Q: What surface does this binder cover? The target is Regulator of ribonuclease activity B from Idiomarina loihiensis: MSRDLNDLLTQSEETVQALIADGAETELLYEIEHHLASQDFTKLEKAAVELVKQGYHVDDADEFEDERGKRWFAFMAVTDAELDNDILNRQVREIAAIADECEVEYDGWGTLIEDEELDDEDLDDGEE

The starting design is a 73-residue minibinder: SRIFIGNPIEVPRELAVEIERILRRGGENALEEALEVIIANFRLPALRNYRIVRLRIEERNGRTFLEIRLRRR

Predicted structure:
Amino acid sequence: MSRDLNDLLTQSEETVQALIADGAETELLYEIEHHLASQDFTKLEKAAVELVKQGYHVDDADEFEDERGKRWFAFMAVTDAELDNDILNRQVREIAAIADECEVEYDGWGTLIEDEELDDEDLDDGEE
Amino acid sequence: SRIFIGNPIEVPRELAVEIERILRRGGENALEEALEVIIANFRLPALRNYRIVRLRIEERNGRTFLEIRLRRR
Repeated sequence: MSRDLNDLLTQSEETVQALIADGAETELLYEIEHHLASQDFTKLEKAAVELVKQGYHVDDADEFEDERGKRWFAFMAVTDAELDNDILNRQVREIAAIADECEVEYDGWGTLIEDEELDDEDLDDGEE
Repeated sequence: SRIFIGNPIEVPRELAVEIERILRRGGENALEEALEVIIANFRLPALRNYRIVRLRIEERNGRTFLEIRLRRR
């Protein structure tokens, strides 16, 4: 049901490395956004309840149709954490286990960082 | 300013080809069209709050991945 755990952990470690390479500081707390989805709203609600029990903040689910016309529901489970592989691997294992038990999809995580290099090169801010 | 960096997303090669065609056609809204395709295929509707700052397609051992960096709207 969930993606392969080894893939999730590898991708998580790559993301931590990418964030640090782009200027994230390992001593700071970042708002980690974990993404979950299902075609079955009831299954997704069960996963949301379990994630709240484990201390994650869960936003309201969004609804959308995919390219094949199938209806999906999705939400983010959010927590603050340092960008450390031991911490994030533990979260990934926990969320993957909940997703598997509830038969929902876990699509990985990401976060926001400050990046002055991209600000200098971002053409969308060229209005000034 | 803040950018979003997330896990690389594995995609079917056909989807990567479609994204490349959108970007090659160009136009003012090419990146927005690419983003809509990504959102529809990866169940990540929260990405509507973002725009693509950088999109890279990488091949690794016969598997295709999207590396996406986003800025909040």

A: It covers the edge and face of a sheet, and a neighbouring helix. The binder's first strand pairs with target residues W109 to D115, while a binder loop reaches target F64 and W72. Much of the surrounding surface is acidic. All structures and outcomes here are a model's predictions, plausible but unverified by measurement.

Q: The first trial is G6F+A40R. Binder G6 only grazes target T15, W109 and G110, and A40 grazes target D66 and E67. Is complex formation favoured or disfavoured?

A: Favoured, the model predicts, so this becomes the baseline, the design that further mutations build on. F6 lies against target H35, G108 and W109, and R40 hydrogen-bonds to the target's E65 backbone. Both probably fill unused space, though their contributions can't be separated.

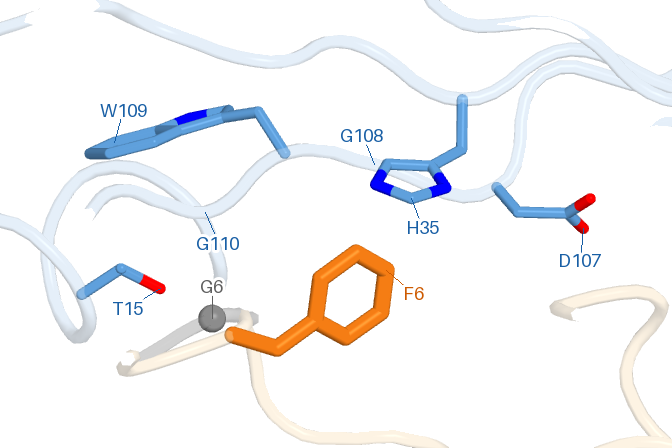
G6F near target H35, G108 and W109, with the old side chain gray, the new one orange and target residues blue. Here and below, any dashes link polar atoms that lie close in one sampled model; the text goes by what most predictions agree on, which may be fewer bonds.

Q: Consider L44H+F65D. L44 rests on target H35, and F65 brushes target Q11. Does the pair raise, lower or preserve binding?

A: It lowers predicted binding sharply, and the baseline stands. H44 hydrogen-bonds to target H35, but binder R43 loses its salt bridge to target D107. Replacing two hydrophobic residues with polar ones may also unsettle the binder's fold.

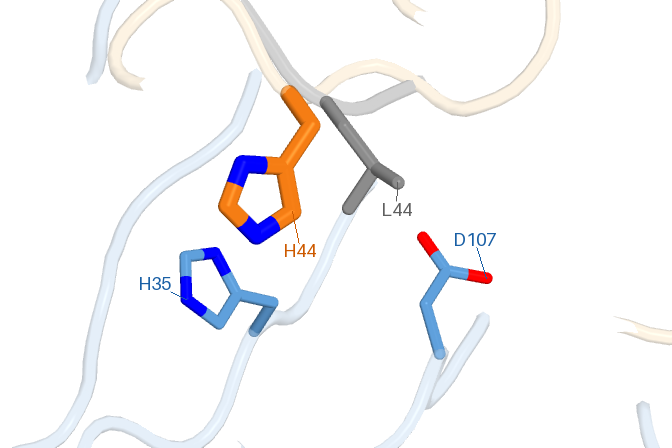
L44H beside target H35 and D107.

Q: R2 lies along target L112, I113 and E114, while N41 just reaches target E67. What's the binding verdict on R2V+N41H?

A: Unfavourable: much weaker predicted binding. The model can't place this binder reliably, so there are no contacts to explain the result or single out either mutation.

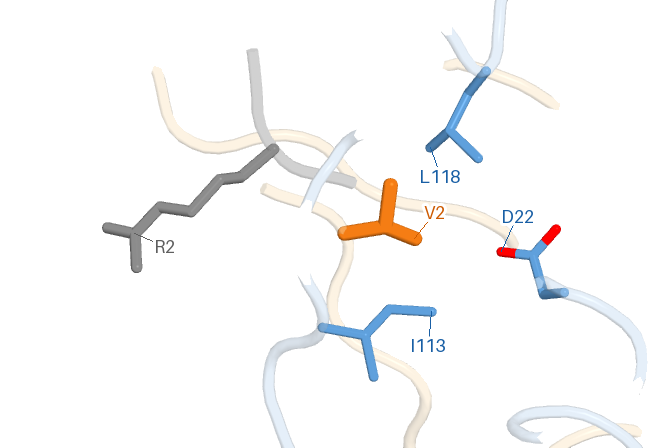
R2V with target D22, I113 and L118, the old binder overlaid on the new pose.

Q: I5 touches target L19 and D22 and pairs with the backbone of T111. Any binding penalty from I5H?

A: Yes, a large predicted penalty. H5 keeps those contacts and adds target I113, but binder R40 loses its bond to target E65. A polar ring probably suits the spot beside target L19 less well than an aliphatic side chain.

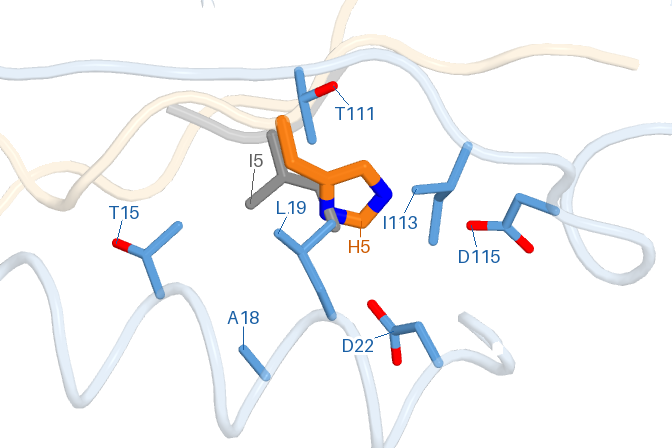
I5H among target L19, D22, T111 and I113.

Q: L23 has no lasting target contact, and V37 skims target E67. Does L23R+V37H favour or disfavour the complex?

A: It's predicted to disfavour it slightly. H37 and binder N41 hydrogen-bond to target E67, and binder R40 trades its bond to target E65 for a salt bridge with E67. These contacts don't readily explain the dip.

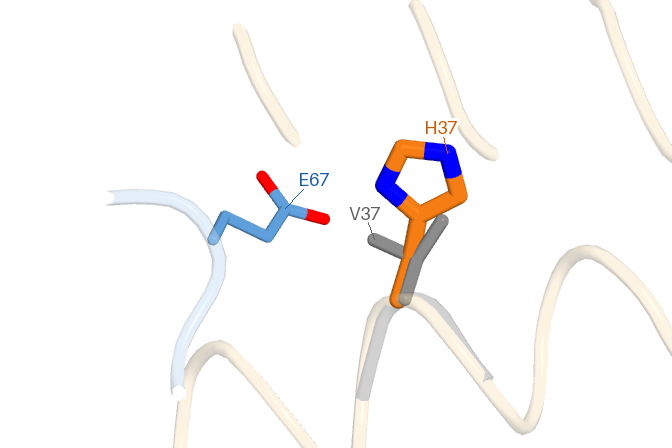
V37H beside target E67.

Q: Consider F6I+N7R. F6 contacts target H35, G108 and W109; N7 touches target Q11 and G108 and bonds to the W109 backbone. Does binding rise, fall or hold?

A: It falls steeply in the model. I6 touches target H35 and G110 but not W109. R7 bonds to the target's D107 backbone, yet sits near target R3. Either the lost aromatic ring or repulsion between the arginines could be responsible.

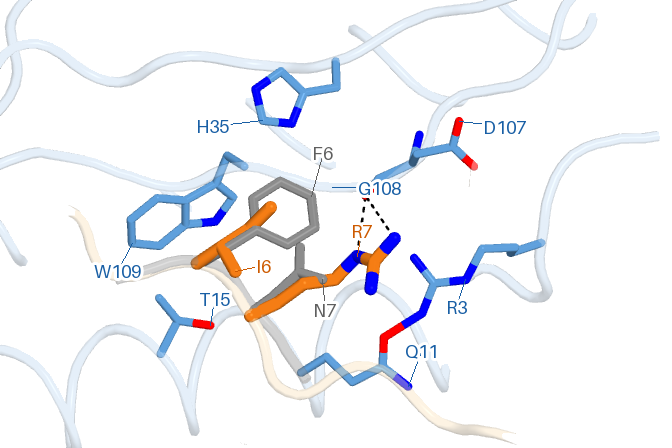
F6I+N7R near target R3, H35, D107 and W109.

Q: What's the verdict on N7K+F42K? N7 has those same contacts, and F42 has only a glancing one with target D107.

A: Indifferent: no real change in predicted binding, so the baseline stays. K7 hydrogen-bonds to target Q11 and keeps the backbone pairing with W109. A positive charge seems tolerable here, which casts some suspicion on F6I in the previous trial.

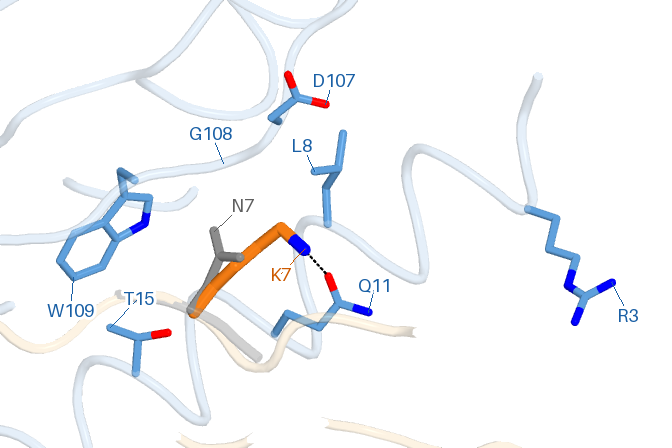
N7K near target Q11, D107, G108 and W109.

Q: Any penalty from I5N+P8N? I5 sits against target L19 and D22, and P8 lightly brushes target Q11, E14 and T15.

A: Yes, a heavy one is predicted, with no dependable placement of the binder. That fits a need for a nonpolar residue at position 5, though losing proline's stiffness may matter too.

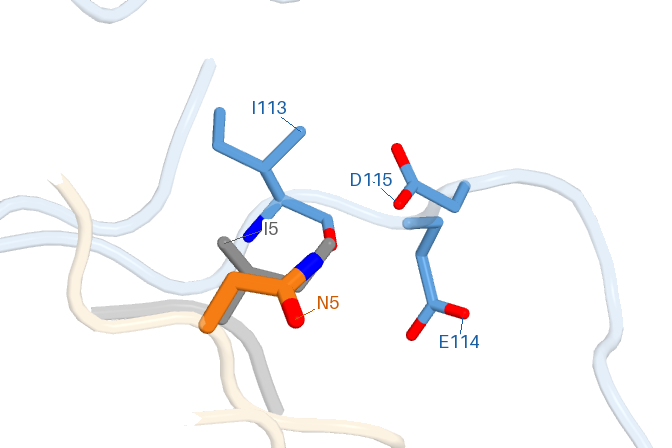
I5N with target I113, E114 and D115, the old binder overlaid on the new pose.

Q: I3 pairs with the backbone of target I113 and leans on both I113 and L118. Is complex formation favoured or disfavoured by I3Q?

A: Strongly disfavoured, by prediction. Q3 keeps only the backbone pairing, and binder R40 loses its contacts with target E65 and D66. Flexible, polar glutamine apparently supplies nothing to replace isoleucine's packing.

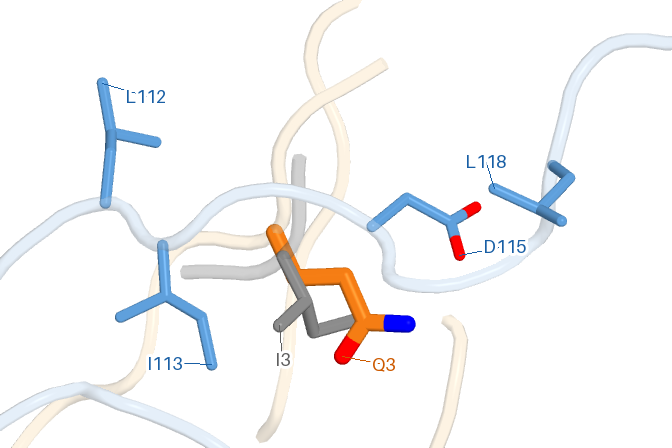
I3Q near target I113, D115 and L118.

Q: Consider F4Y. F4 lies over target G110, T111 and L112. Does it raise, lower or preserve binding?

A: It raises predicted binding and joins the baseline. Y4 keeps those contacts and adds hydrogen bonds to target E33 and H35. The hydroxyl is the only change, so those bonds are the likely reason.

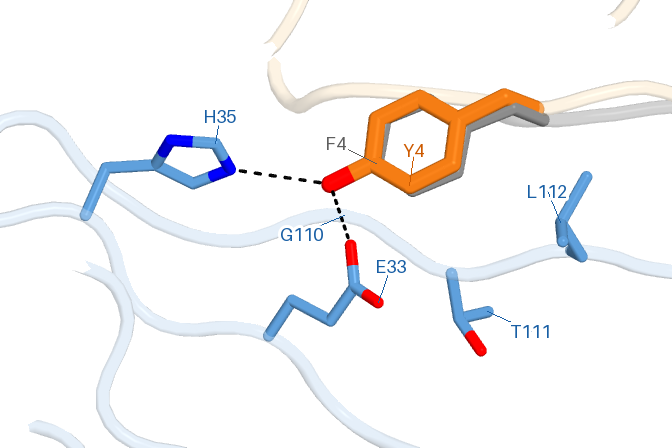
F4Y with target E33, H35, G110, T111 and L112.

Q: In this baseline I3 touches target D115, and I5 target L19 and D22. What's the verdict on I3E+I5V?

A: No real change in modelled binding, and neither is kept. Both backbone pairings survive. E3 sits near the like-charged target D115, while V5 contacts target L19 and I113, so a cost and a benefit may cancel.

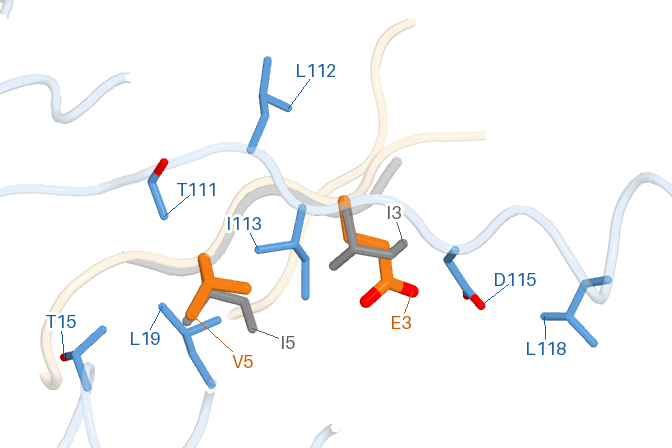
I3E+I5V near target L19, I113 and D115.

Q: Any penalty from V37I+R43K? V37 now has no steady partner. R43 contacts target A37, F64, W72 and E105 and forms a salt bridge with D107.

A: None; it's a slight predicted bonus, and both enter the baseline. I37 still has no steady partner. K43 keeps target A37, F64 and W72, exchanging E105 and D107 for D66. That salt bridge therefore seems dispensable, though either mutation could account for the gain.

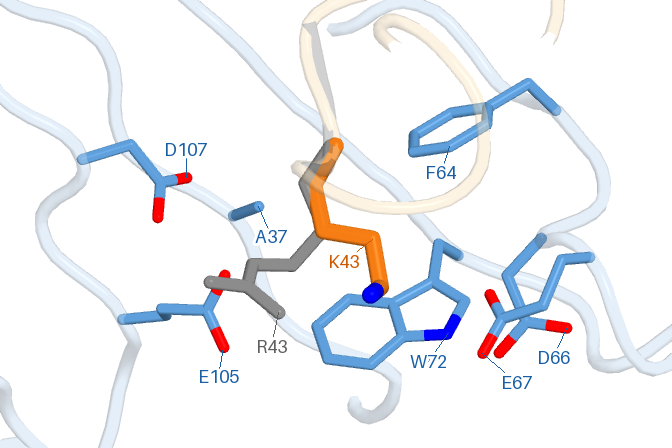
R43K among target F64, D66, W72 and D107.

Q: I3 now rests against target D115 and L118. Is the complex favoured or disfavoured by I3E alone?

A: Disfavoured, according to the model. E3 keeps the backbone pairing with target I113 but loses that packing, and its charge lies near target D22 and D115. Repulsion probably contributes.

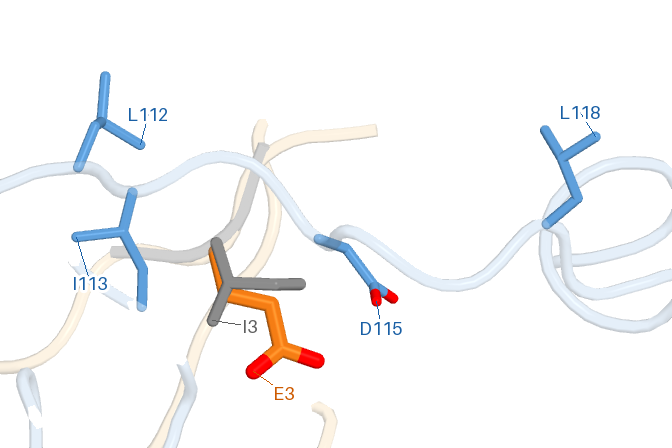
I3E beside target I113, D115 and L118.

Q: Consider I3T+I5V, with I3 again on target D115 and L118, and I5 on target L19 and D22. Is binding raised, lowered or preserved?

A: Preserved, as predicted here, and the baseline is unchanged. T3 holds on to target L118 and V5 to target L19. Both are beta-branched like isoleucine, which may help maintain the strand.

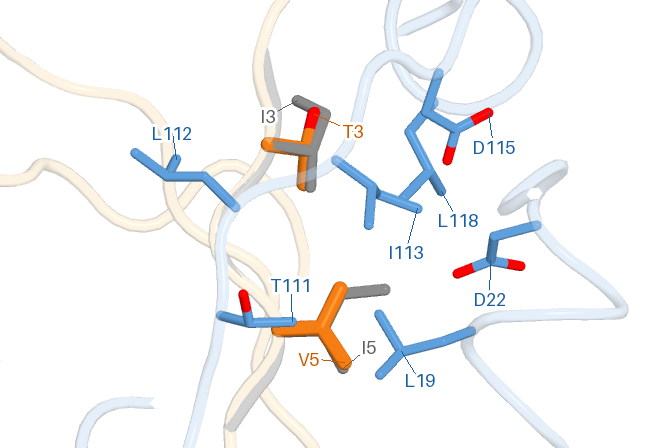
I3T+I5V near target L19, D22, I113 and L118.

Q: Starting from those same contacts, what's the verdict on I3E+I5V in the current baseline?

A: Indifferent: predicted binding is about level, and the pair isn't kept. E3 still faces the charge of target D115 but touches it and L118, and V5 meets target L19 and I113. Since I3E alone does worse, valine appears to offset its cost, perhaps by letting the strand settle differently.

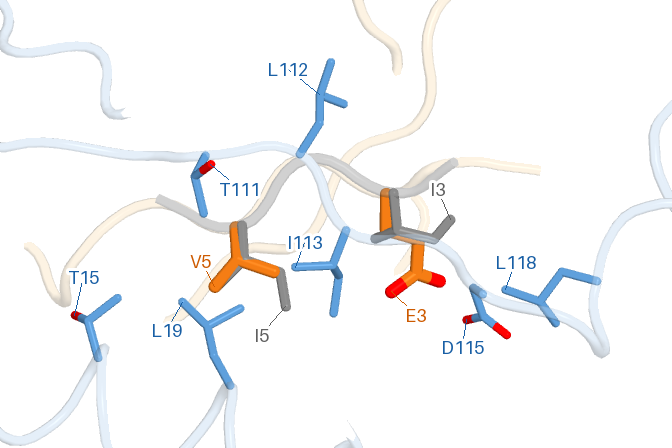
I3E+I5V with target L19, I113, D115 and L118.

Q: Any penalty from R2Y+I3H? R2 contacts target L112 and E114, and I3 target D115 and L118.

A: None; the model gives a small bonus, and both are carried forward. Y2 lies against target I113 and E114. H3 keeps isoleucine's contacts and adds a hydrogen bond to target D115. Histidine may suit this acidic spot by offering both packing and a donor, but its effect isn't isolated.

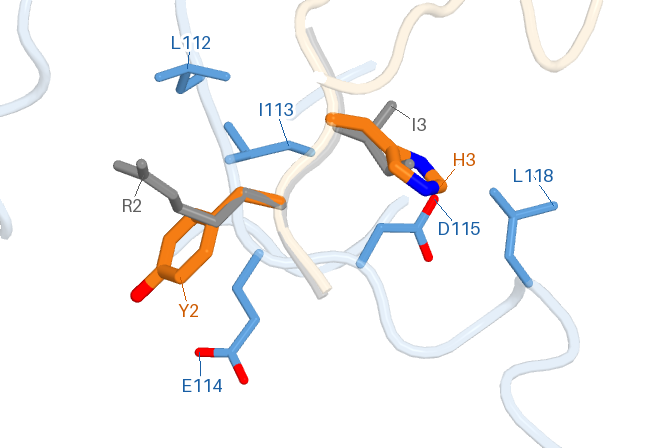
R2Y+I3H near target I113, E114, D115 and L118.

Q: N7 now bonds to target T15 and the W109 backbone, and R40 to the backbone of target E65 and D66. Does N7V+R40Y favour or disfavour the complex?

A: It's predicted to disfavour it strongly. V7 merely grazes target G110, and Y40 touches target D66 without those bonds. The binder shifts, and its H3 unpairs from target I113. Removing two polar anchors together probably lets it slip.

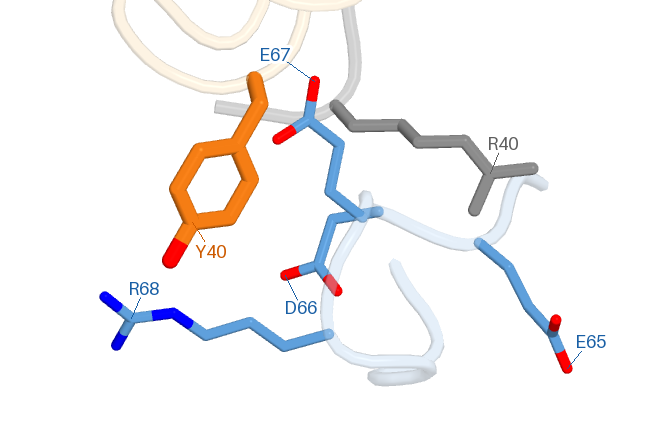
R40Y near target E65, D66 and E67.

Q: Consider F6R+K43R. F6 covers target H35, G108 and W109. K43 touches target A37, F64, D66 and W72, with a salt bridge to E67. Does binding rise, fall or hold?

A: Predicted binding falls, so the baseline stands. R6 bonds to the target's D107 backbone but loses the ring's contacts and approaches the positive target R3. R43 regains its salt bridge to target D107. Earlier baselines accommodate R43, so F6R is the likelier cause.

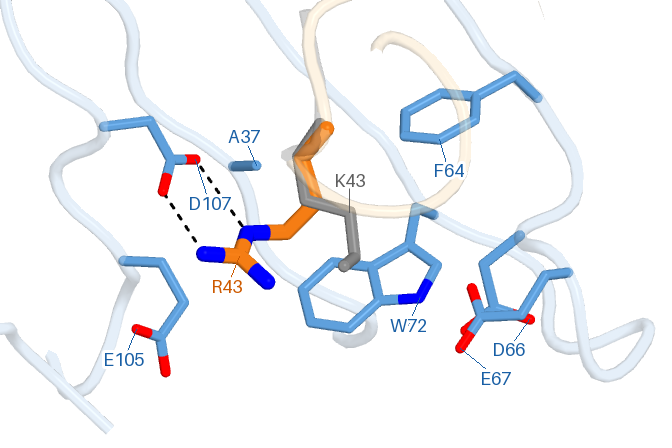
K43R among target F64, E67, W72 and D107.

Q: Which design comes out best overall?

A: The one carrying R2Y+I3H+F4Y+G6F+V37I+A40R+R43K. It is predicted to bind far better than the start, with a confidently modelled interface: SYHYIFNPIEVPRELAVEIERILRRGGENALEEALEIIIRNFKLPALRNYRIVRLRIEERNGRTFLEIRLRRR

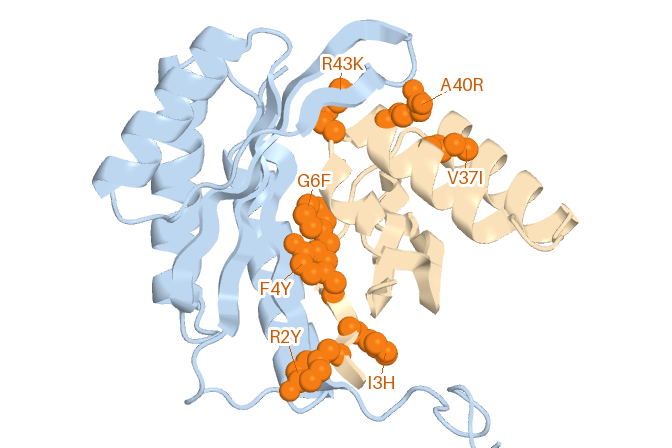
The final complex, with the target pale blue, the binder pale orange and the changed side chains as orange spheres.

Q: So what does this target want from a binder?

A: The predictions favour a strand paired with the target's edge from W109 to D115. Along it, the clearest gain is tyrosine at binder position 4, bonding to target E33 and H35. Position 5 suits isoleucine or valine against target L19, and position 6 appears to suit an aromatic ring against target H35 and W109. Position 3 does well with isoleucine, or with histidine alongside Y2. Position 7 seems to need a polar side chain that can bond to the target's helix, as asparagine and lysine do.

Away from the strand, the favoured designs have R40 bonding to the target backbone around E65, and lysine or arginine at position 43 lying across target F64 and W72. Many of these preferences come from paired mutations and remain tentative.

The predictions argue against polar residues at position 5, glutamine or uncompensated glutamate at position 3, and probably against removing the ring at position 6. Extra hydrogen bonds alone are a poor guide, since several designs gain them and still fare worse.